# Shaping a minibinder against a phosphoribulokinase/uridine kinase domain

Target sequence: MDQTYRSLADCILSKWEEKKAKAATANGTKNSTPRLIVAVAGPPGSGKTTIANKVVDIINSLPSKSPKTIVVSADGFHLPLAALRKLPNASEALARRGAPWTFDGHAAVSLVRKLKTSTRTQPVLAPTFDHAIKDPVSDGLLIEADVDVCILEGNYLLCDEHPWDEIADLVDDKCWD

Starting binder, 63 residues: SRYLLIFLALLKNREILRKYFPEELIEEFLKSSNDKKKARKAYSKMMKYFDENKNYEDFDDEQ

Co-folded model of the target and the binder:
């Protein structure tokens, strides 16, 4: 596992260096390099959060000029309980919380698009999920403008159903192995 | 020549995957890891299966 995390970190670092090189040759815009967005997908209990955190720790522990890297969890995009209770099928929605349609997939796509297309002059706010109250917290995460790499982790990031299918087209990806 | 950087922790533990998924879905995903579109479809089948069986397991048969 440690070698797997290191291999992923090395891949991300290599991709970041490619992005920097391309941005440097694009007539020297004052904007920083566009962010690198990496997706880690898996069902609940798959270890995707552990993988994301281990990879971030490796990248951020490097002594110099490493990209500033953070984890962004899709858990923040749970529909609030209050919103589920307003649905025509509220009993089913509450019973099946965690299903893809009980998340705000459109908001998740909107965040990823914003992070990818940003001129990186202002921070980006994202929701988080508070496990003590079992509900999202609006604007619970501030993604600073100097964050270079976002590791997005979530259950449905690779799914081909709308709106989740738009995320796979937005993330920077390579097949490992 | 296109590559997909998506990591599924369960791919490293085949025995855990068997607890949640039929072998056919596991094999389909593993064989598609080099093709982004095939991998997305295989993953979606796995997640649909997981969601449908979680919902089925959440049904109390009232008995």
């Amino acid at each position: 596992m440690d070698q797997t995390y290191r291999s992923l970190a090395d891949c991300i670092l290599s991709k970041w260096e490619e992005k920097k090189a391309k941005a440097a040759t694009a007539n020297g815009t004052k904007n920083s390099t566009p962010r690198l967005i990496v997706a880690v997908a898996g069902p609940p209990g798959s270890g995707k959060t552990t993988i994301a955190n281990k990879v971030v720790d490796i990248i951020n522990s490097l002594p110099s000029k490493s990209p500033k890297t953070i984890v962004v969890s899709a858990d923040g995009f749970h529909l609030p309980l209050a919103a589920l209770r307003k649905l025509p099928n509220a009993s089913e929605a509450l019973a099946r919380r965690g299903a893809p349609w009980t998340f705000d997939g459109h908001a998740a796509v909107s965040l990823v698009r914003k992070l990818k297309t940003s001129t990186r002059t202002q921070p980006v706010l994202a929701p988080t999920f508070d496990h003590a109250i079992k509900d999202p917290v609006s604007d619970g995460l501030l993604i600073e403008a100097d964050v270079d790499v976002c590791i997005l982790e979530g259950n449905y990031l690779l799914c081909d159903e709308h709106p989740w299918d738009e995320i796979a087209d937005l993330v920077d990806d390579k097949c490992w192995d | 020549s296109r590559y997909l950087l998506i990591f599924l922790a369960l791919l490293k533990n085949r025995e855990i995957l068997r607890k949640y998924f039929p072998e056919e879905l596991i094999e389909e995903f593993l064989k598609s890891s080099n093709d982004k579109k095939k991998a997305r479809k295989a993953y979606s089948k796995m997640m649909k299966y997981f969601d449908e069986n979680k919902n089925y397991e959440d049904f109390d048969d009232e008995q």

The target is a phosphoribulokinase/uridine kinase domain-containing protein from Hypocreomycetidae. The starting binder lays its first helix against target L8, V38, A39 and A41. Its fourth helix runs along the target loops at G42 to P44 and N155 to D160, near the acidic D165, D169 and D173.

Nothing here is measured: every structure and every effect on binding is a model's prediction. Each step is compared with the parent sequence, the best design up to that point. Residues belong to the binder unless marked as the target's.

## Step 1: L4Y/Y43R

Q: How does L4Y/Y43R change affinity for the target?

A: It probably lowers it, so the parent sequence stays. L4 only grazes target W176, whereas Y43, in helix 4, packs against target A41, G42, L158 and C159 and hydrogen-bonds to the backbone of target G42 and N155. The variant cannot be placed reliably. Arginine may suit that largely nonpolar spot poorly, but the two substitutions cannot be separated.

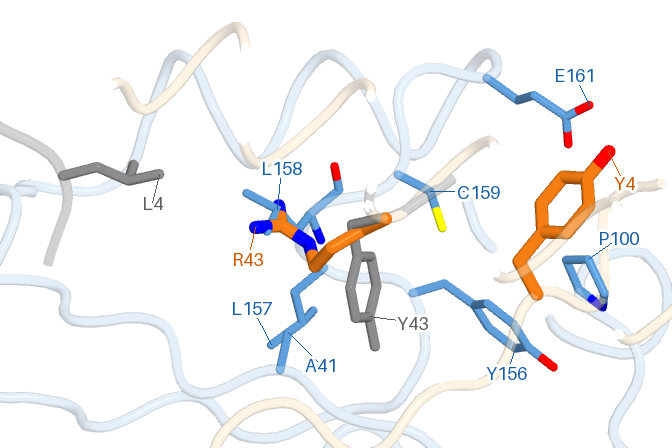
L4Y/Y43R laid onto the earlier pose, with old side chains gray, new ones orange, and target residues including A41, L158 and C159 blue. Dashes in these pictures mark polar contacts in a single prediction; the text follows the consensus of the predictions, so the two can differ.

## Step 2: S44D/K54L

Q: Would S44D/K54L be a gain or a loss for binding?

A: A predicted loss, and it is dropped. S44, in helix 4, hydrogen-bonds to both the side chain and backbone of target D160, while the loop residue K54 just brushes target R97. No dependable pose emerges for the variant. An aspartate facing another aspartate could be repelled, though K54L may also contribute.

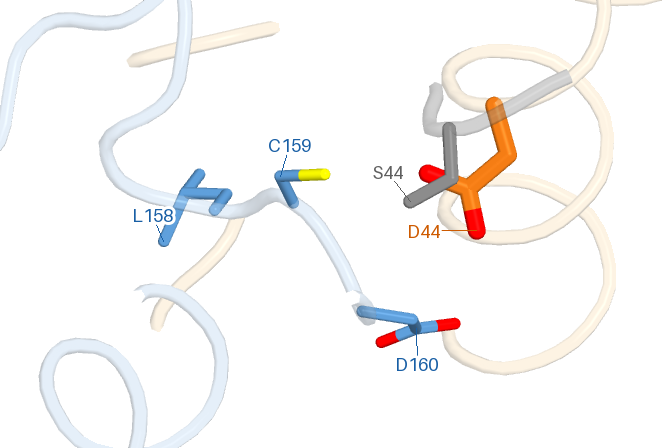
S44D beside target L158, C159 and D160.

## Step 3: D58F

Q: Might you tell me if D58F makes this a weaker binder?

A: Not weaker, just about equivalent in the model, so the parent sequence stands. D58, in the tail loop, has no lasting partner. Phenylalanine reaches target H78, R97 and F129 as the pose shifts, yet this extra packing brings no clear benefit.

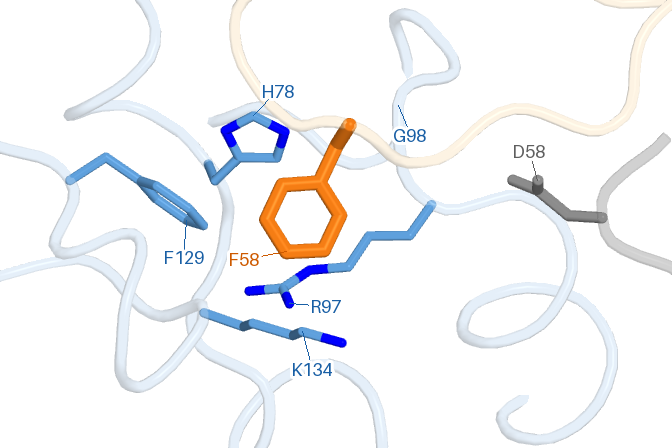
D58F near target H78, R97 and F129, with the old binder laid onto the new pose.

## Step 4: R40M

Q: How does R40M change affinity for the target?

A: It probably raises it, and the variant becomes the parent sequence. R40, in helix 4, forms a salt bridge with target D169, hydrogen-bonds to the backbone of target D165 and touches target A168. Methionine gives up those polar links and packs against target L158, D160, D165 and A168. The pose shifts, bringing F7 onto target V40 and Y56 into a hydrogen bond with target Y156. A slim, flexible chain may fit here better than arginine's broad head.

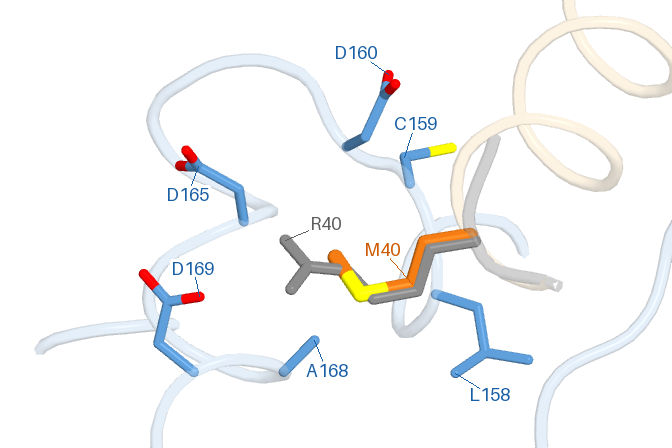
R40M among target L158, D160, D165, A168 and D169.

## Step 5: Y43M

Q: Would Y43M be a gain or a loss for binding?

A: A large predicted loss, so tyrosine stays. Y43 packs on target A41, G42, N155, L158 and C159 and hydrogen-bonds to the backbone of target G42 and N155. With methionine, the model finds no convincing placement. Since the arginine variant also fares poorly, the site seems to need a flat ring tipped with a hydroxyl.

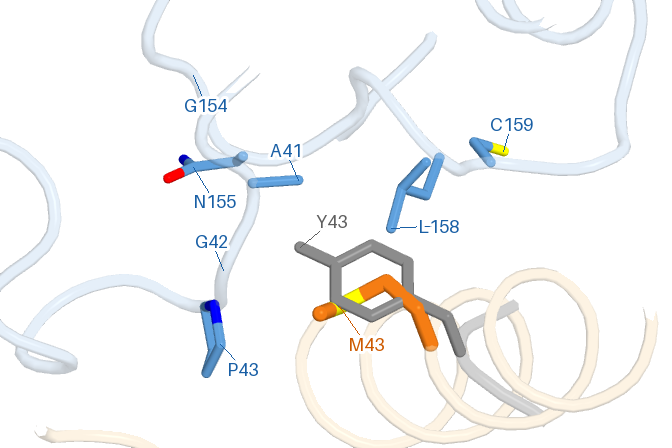
Y43M with target A41, G42, N155, L158 and C159.

## Step 6: F7W/L10M

Q: I was wondering, does F7W/L10M make this a weaker binder?

A: No, it is predicted to be about equal and is not adopted. In helix 1, F7 rests on target L8, V38 and V40, and L10 on target I51. In a shifted pose, W7 meets target W176, M10 meets target P43, and N13 hydrogen-bonds to the backbone of target S46. One set of nonpolar contacts appears to replace another.

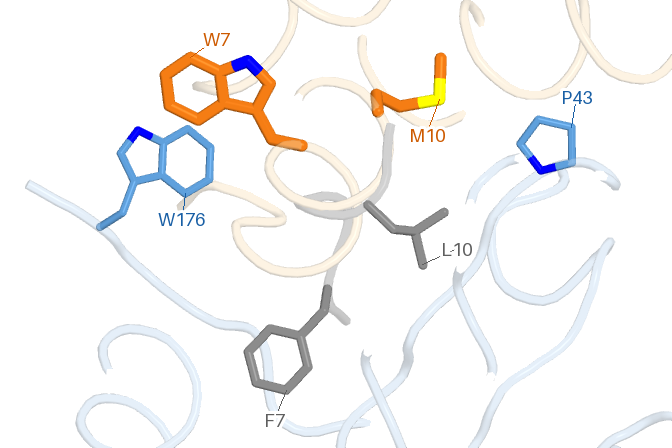
F7W/L10M near target P43 and W176, with the old binder laid onto the new pose.

## Step 7: S1E/F7W

Q: How does S1E/F7W change affinity for the target?

A: It probably leaves it unchanged, and the parent sequence remains. Neither residue at position 1 holds on to the target. The pose moves again: W7 now lies on target L158, L5 gains target C11, and I6 gains target D173. Tryptophan's different partners in the two variants suggest it has no single preferred pocket.

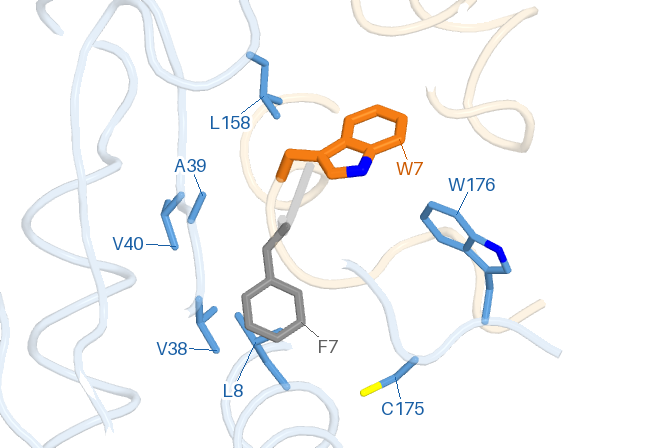
F7W with target L8, V38, V40 and L158.

## Step 8: M47Y/D61N

Q: Would M47Y/D61N be a gain or a loss for binding?

A: A loss, by prediction, so neither is kept. M47, in helix 4, nestles among target P43, N155, Y156 and C159. D61, in the tail, forms a salt bridge with target K48 but also sits near the like-charged target D75. The variant's pose is uncertain. A rigid ring may crowd methionine's space, or the missing charge may matter.

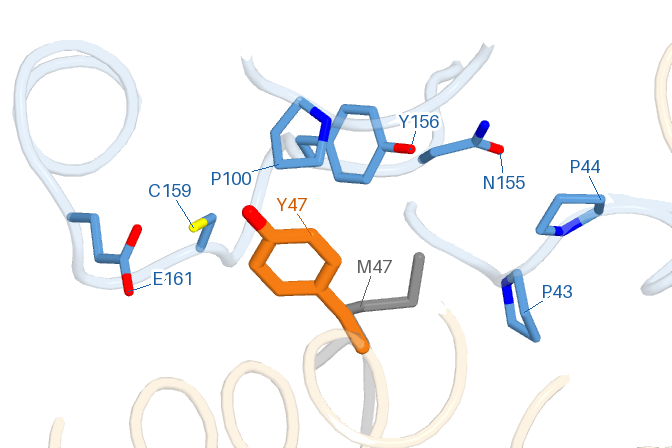
M47Y among target P43, N155, Y156 and C159.

## Step 9: K54F

Q: Could you tell me whether K54F makes this a weaker binder?

A: Not weaker; far stronger, in fact, as modelled, and it becomes the parent sequence. K54 has no stable contact in the current pose. With phenylalanine the pose shifts, the backbone at 54 hydrogen-bonds to target R96, and L5 gains target W176. These contacts do not explain so large a change; the ring may help indirectly by shaping the loop.

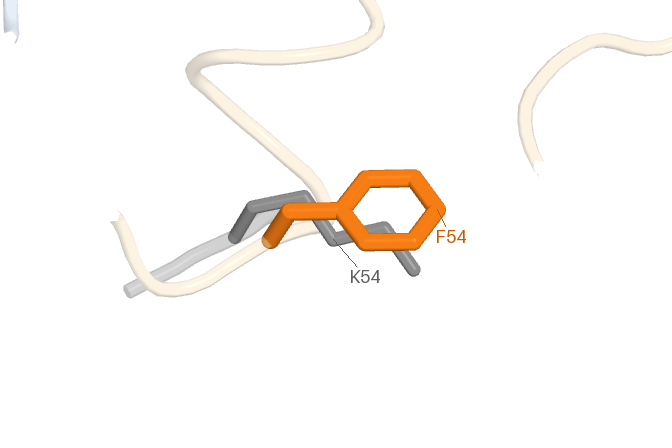
K54F, with no target residue near enough to be drawn.

## Step 10: K41H/D60E

Q: How does K41H/D60E change affinity for the target?

A: Probably very little, so it is not carried forward. K41, in helix 4, only skims target D160, and D60, in the tail, skims target H131 and K134. H41 hydrogen-bonds to target D160, and the longer E60 forms a salt bridge with target K134. K36 gains target A168 while L5 loses target W176. The new polar links may only repay the cost of shedding water.

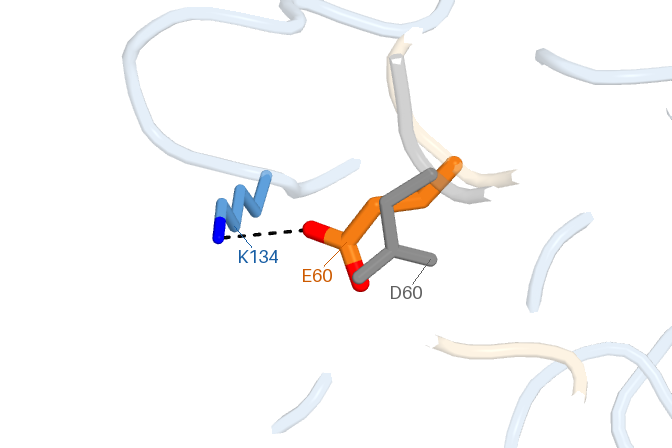
D60E beside target K134.

## Step 11: F7Y/M40K

Q: Would F7Y/M40K be a gain or a loss for binding?

A: Neither one, the model suggests, and the parent sequence holds. F7 by now only grazes target A39 and A41, and Y7 only grazes target A41. K40 keeps methionine's packing on target L158, D160 and A168 and hydrogen-bonds to the backbone of target D165. Lysine's slender stem apparently does the same job, so position 40 seems to depend more on shape than on charge.

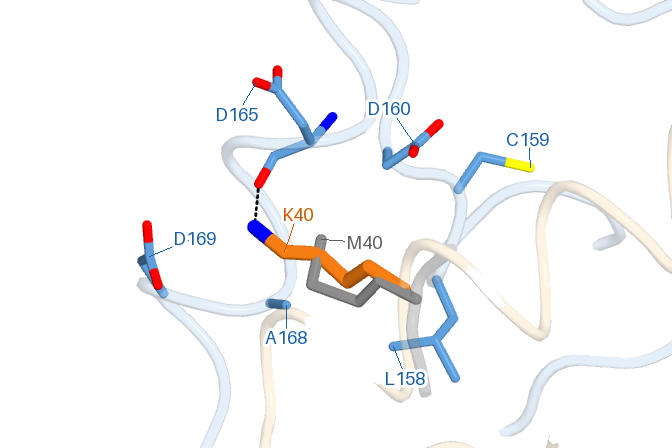
M40K with target L158, D160, D165 and A168.

## Step 12: Y3K/N55R

Q: Might Y3K/N55R make this a weaker binder?

A: Not weaker, just comparable in predicted binding, and it is set aside. In the short opening strand, Y3 packs on target K174, whereas K3 lies on target W176 and D177. N55 brushes target R96, and R55 finds no regular partner. Elsewhere R2, K36 and A39 gain packing while L5 loses target W176, a rearrangement without evident advantage.

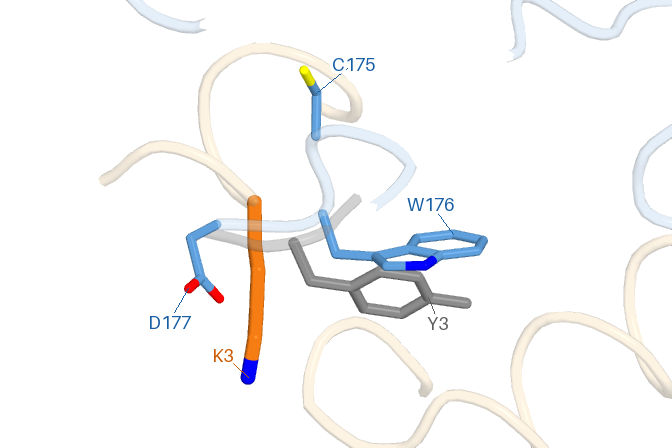
Y3K near target C175, W176 and D177, with the old binder laid onto the new pose.

## Step 13: L5F

Q: How does L5F change affinity for the target?

A: It probably leaves it about the same, so leucine stays. At the start of helix 1, L5 packs on target W176, while F5 packs on target L158. L4 gains target C175, and I6 pairs backbone to backbone with target A39. The larger side chain seems to swap nonpolar partners without fitting better.

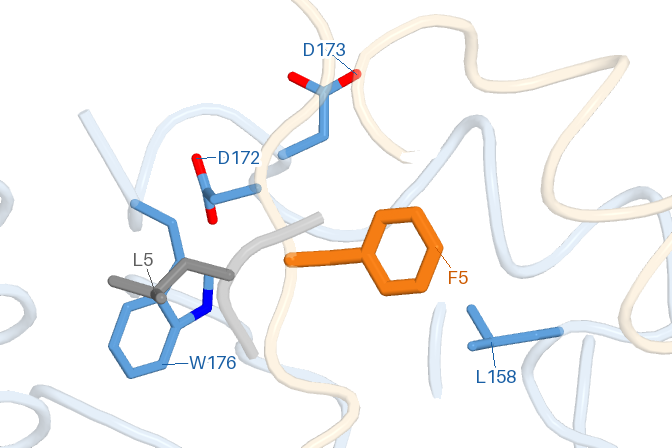
L5F near target L158 and W176, with the old binder laid onto the new pose.

## Step 14: I6G/A9P

Q: Would I6G/A9P be a gain or a loss for binding?

A: A predicted gain, giving a new parent sequence. In helix 1, I6 and A9 make only glancing contact with target A39 and I51, respectively. G6 hydrogen-bonds backbone to backbone with target A41, and P9 packs on target T4 and I51. Y3 trades its packing on target K174 for backbone pairing with target C175, L4 gains target D173, and L5 gains target C11, though Y43 loses target L158. Glycine may permit a closer approach while proline stiffens the chain, but neither is tested alone.

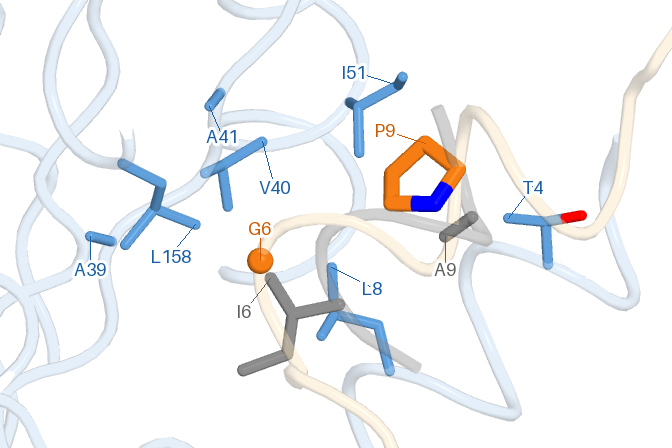
I6G/A9P with target T4, A39, A41 and I51.

## Step 15: L17V

Q: I was wondering whether L17V makes this a weaker binder?

A: Yes, weaker in the model, so it is discarded. Neither residue at this helix 2 position keeps contact with the target. L8 and P9 gain some packing, but Y3 loses its pairing with target C175 and L5 loses target C11. The cause is probably indirect: valine is smaller and less suited to helices, and may disturb the binder's fold.

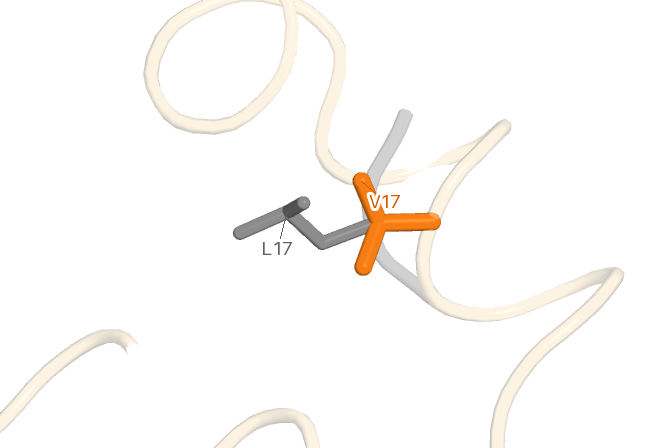
L17V, with no target residue close enough to appear.

## Step 16: I16K

Q: How does I16K change affinity for the target?

A: It probably lowers it, and isoleucine is retained. I16, in helix 2, packs on target S46; lysine instead hydrogen-bonds to the backbone of target G45. L5 and P9 pick up contacts, but L8 loses target S7, F50 loses target P43, and Y56 loses target P44. The new bond apparently cannot make up for looser packing around this target loop.

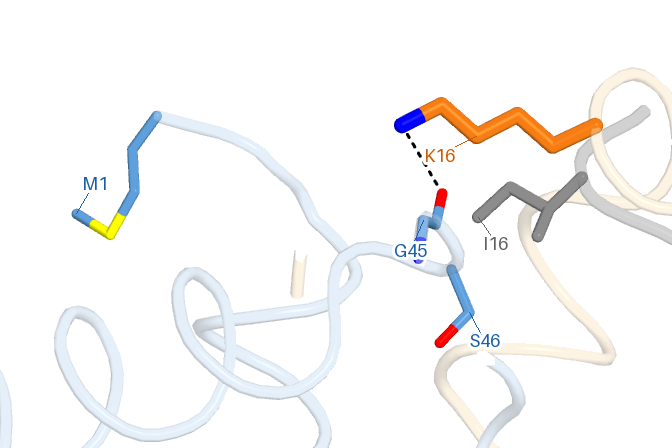
I16K beside target M1, G45 and S46.

## Step 17: L5F/E62D

Q: Would L5F/E62D be a gain or a loss for binding?

A: A computed loss, leaving the parent sequence in place. L5 now packs on target L8, C11, V38 and D173 and pairs with the backbone of target D173. F5 keeps all this and adds target K174 and C175. In the tail, E62 rests on target G45, which the shorter D62 scarcely reaches. L5F alone is neutral in step 13, but its surroundings have since changed, so either substitution could be responsible.

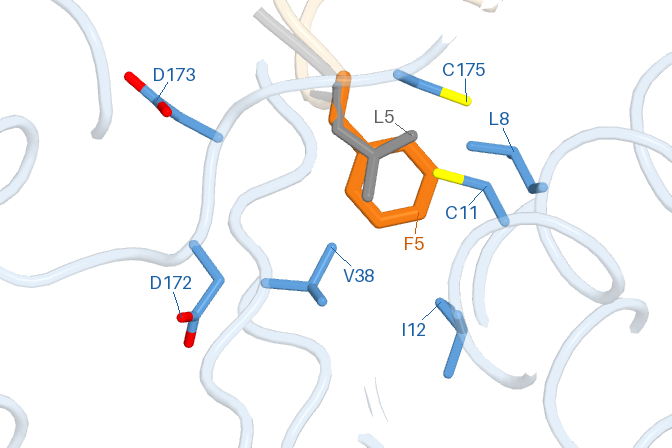
L5F among target L8, C11, V38, D173 and C175.

## Step 18: L4V/F54D

Q: Might you tell me if L4V/F54D makes this a weaker binder?

A: Yes, a much weaker one by prediction, and it is not kept. L4 packs on target D173, whereas V4 lies on target L158. The backbone hydrogen bond from F54 to target R96 dwindles to a faint contact with D54, despite the opposite charges. Losing phenylalanine is a plausible cause given step 9, though L4V may share the blame.

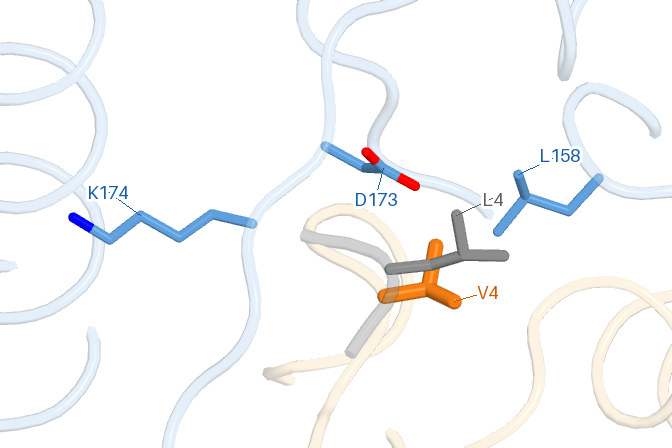
L4V near target L158, D173 and K174.

## The resulting design

The best design comes from step 14 and carries I6G/A9P/R40M/K54F. It is predicted to bind far better than the start, with a confidently modelled interface.

Final sequence: SRYLLGFLPLLKNREILRKYFPEELIEEFLKSSNDKKKAMKAYSKMMKYFDENFNYEDFDDEQ

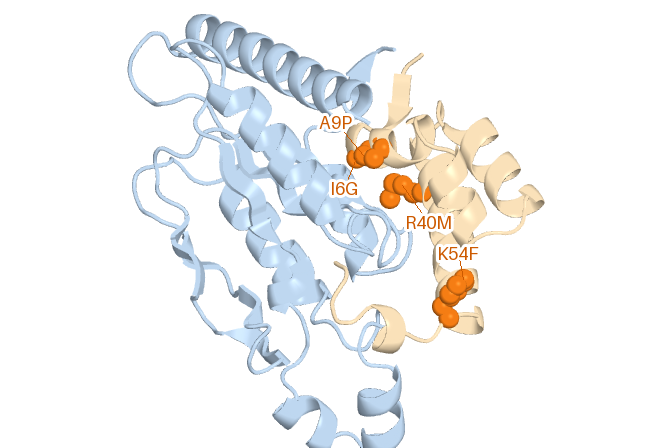
The whole final complex, with the target pale blue, the binder pale orange, and side chains that differ from the start as orange spheres.

## What this target wants

The predictions favor an interface built around helix 4. Position 43 wants tyrosine, packing by target A41, G42 and C159 and hydrogen-bonding to the backbone of target G42 and N155. Position 40 suits a long, slim chain, methionine or apparently lysine, against target L158 and A168. K36 pairs with target D169 and D173, a small hydroxyl at S44 meets target D160, and the nonpolar M47 and F50 cover target P43.

At the binder's N-terminus, the models favor backbone pairing with target D173, C175, D177 and A41, with glycine at 6 and proline at 9 as a pair and leucine at 5. They also prefer isoleucine at 16, leucine at 17, and phenylalanine at 54, whose backbone meets target R96.

The predictions argue against methionine at 43, lysine at 16 and valine at 17. Arginine at 43, aspartate at 44 or 54, and tyrosine at 47 are also suspect, though each is tested only in a pair. Larger rings at 7 and added contacts at 58 or 60 bring no expected benefit.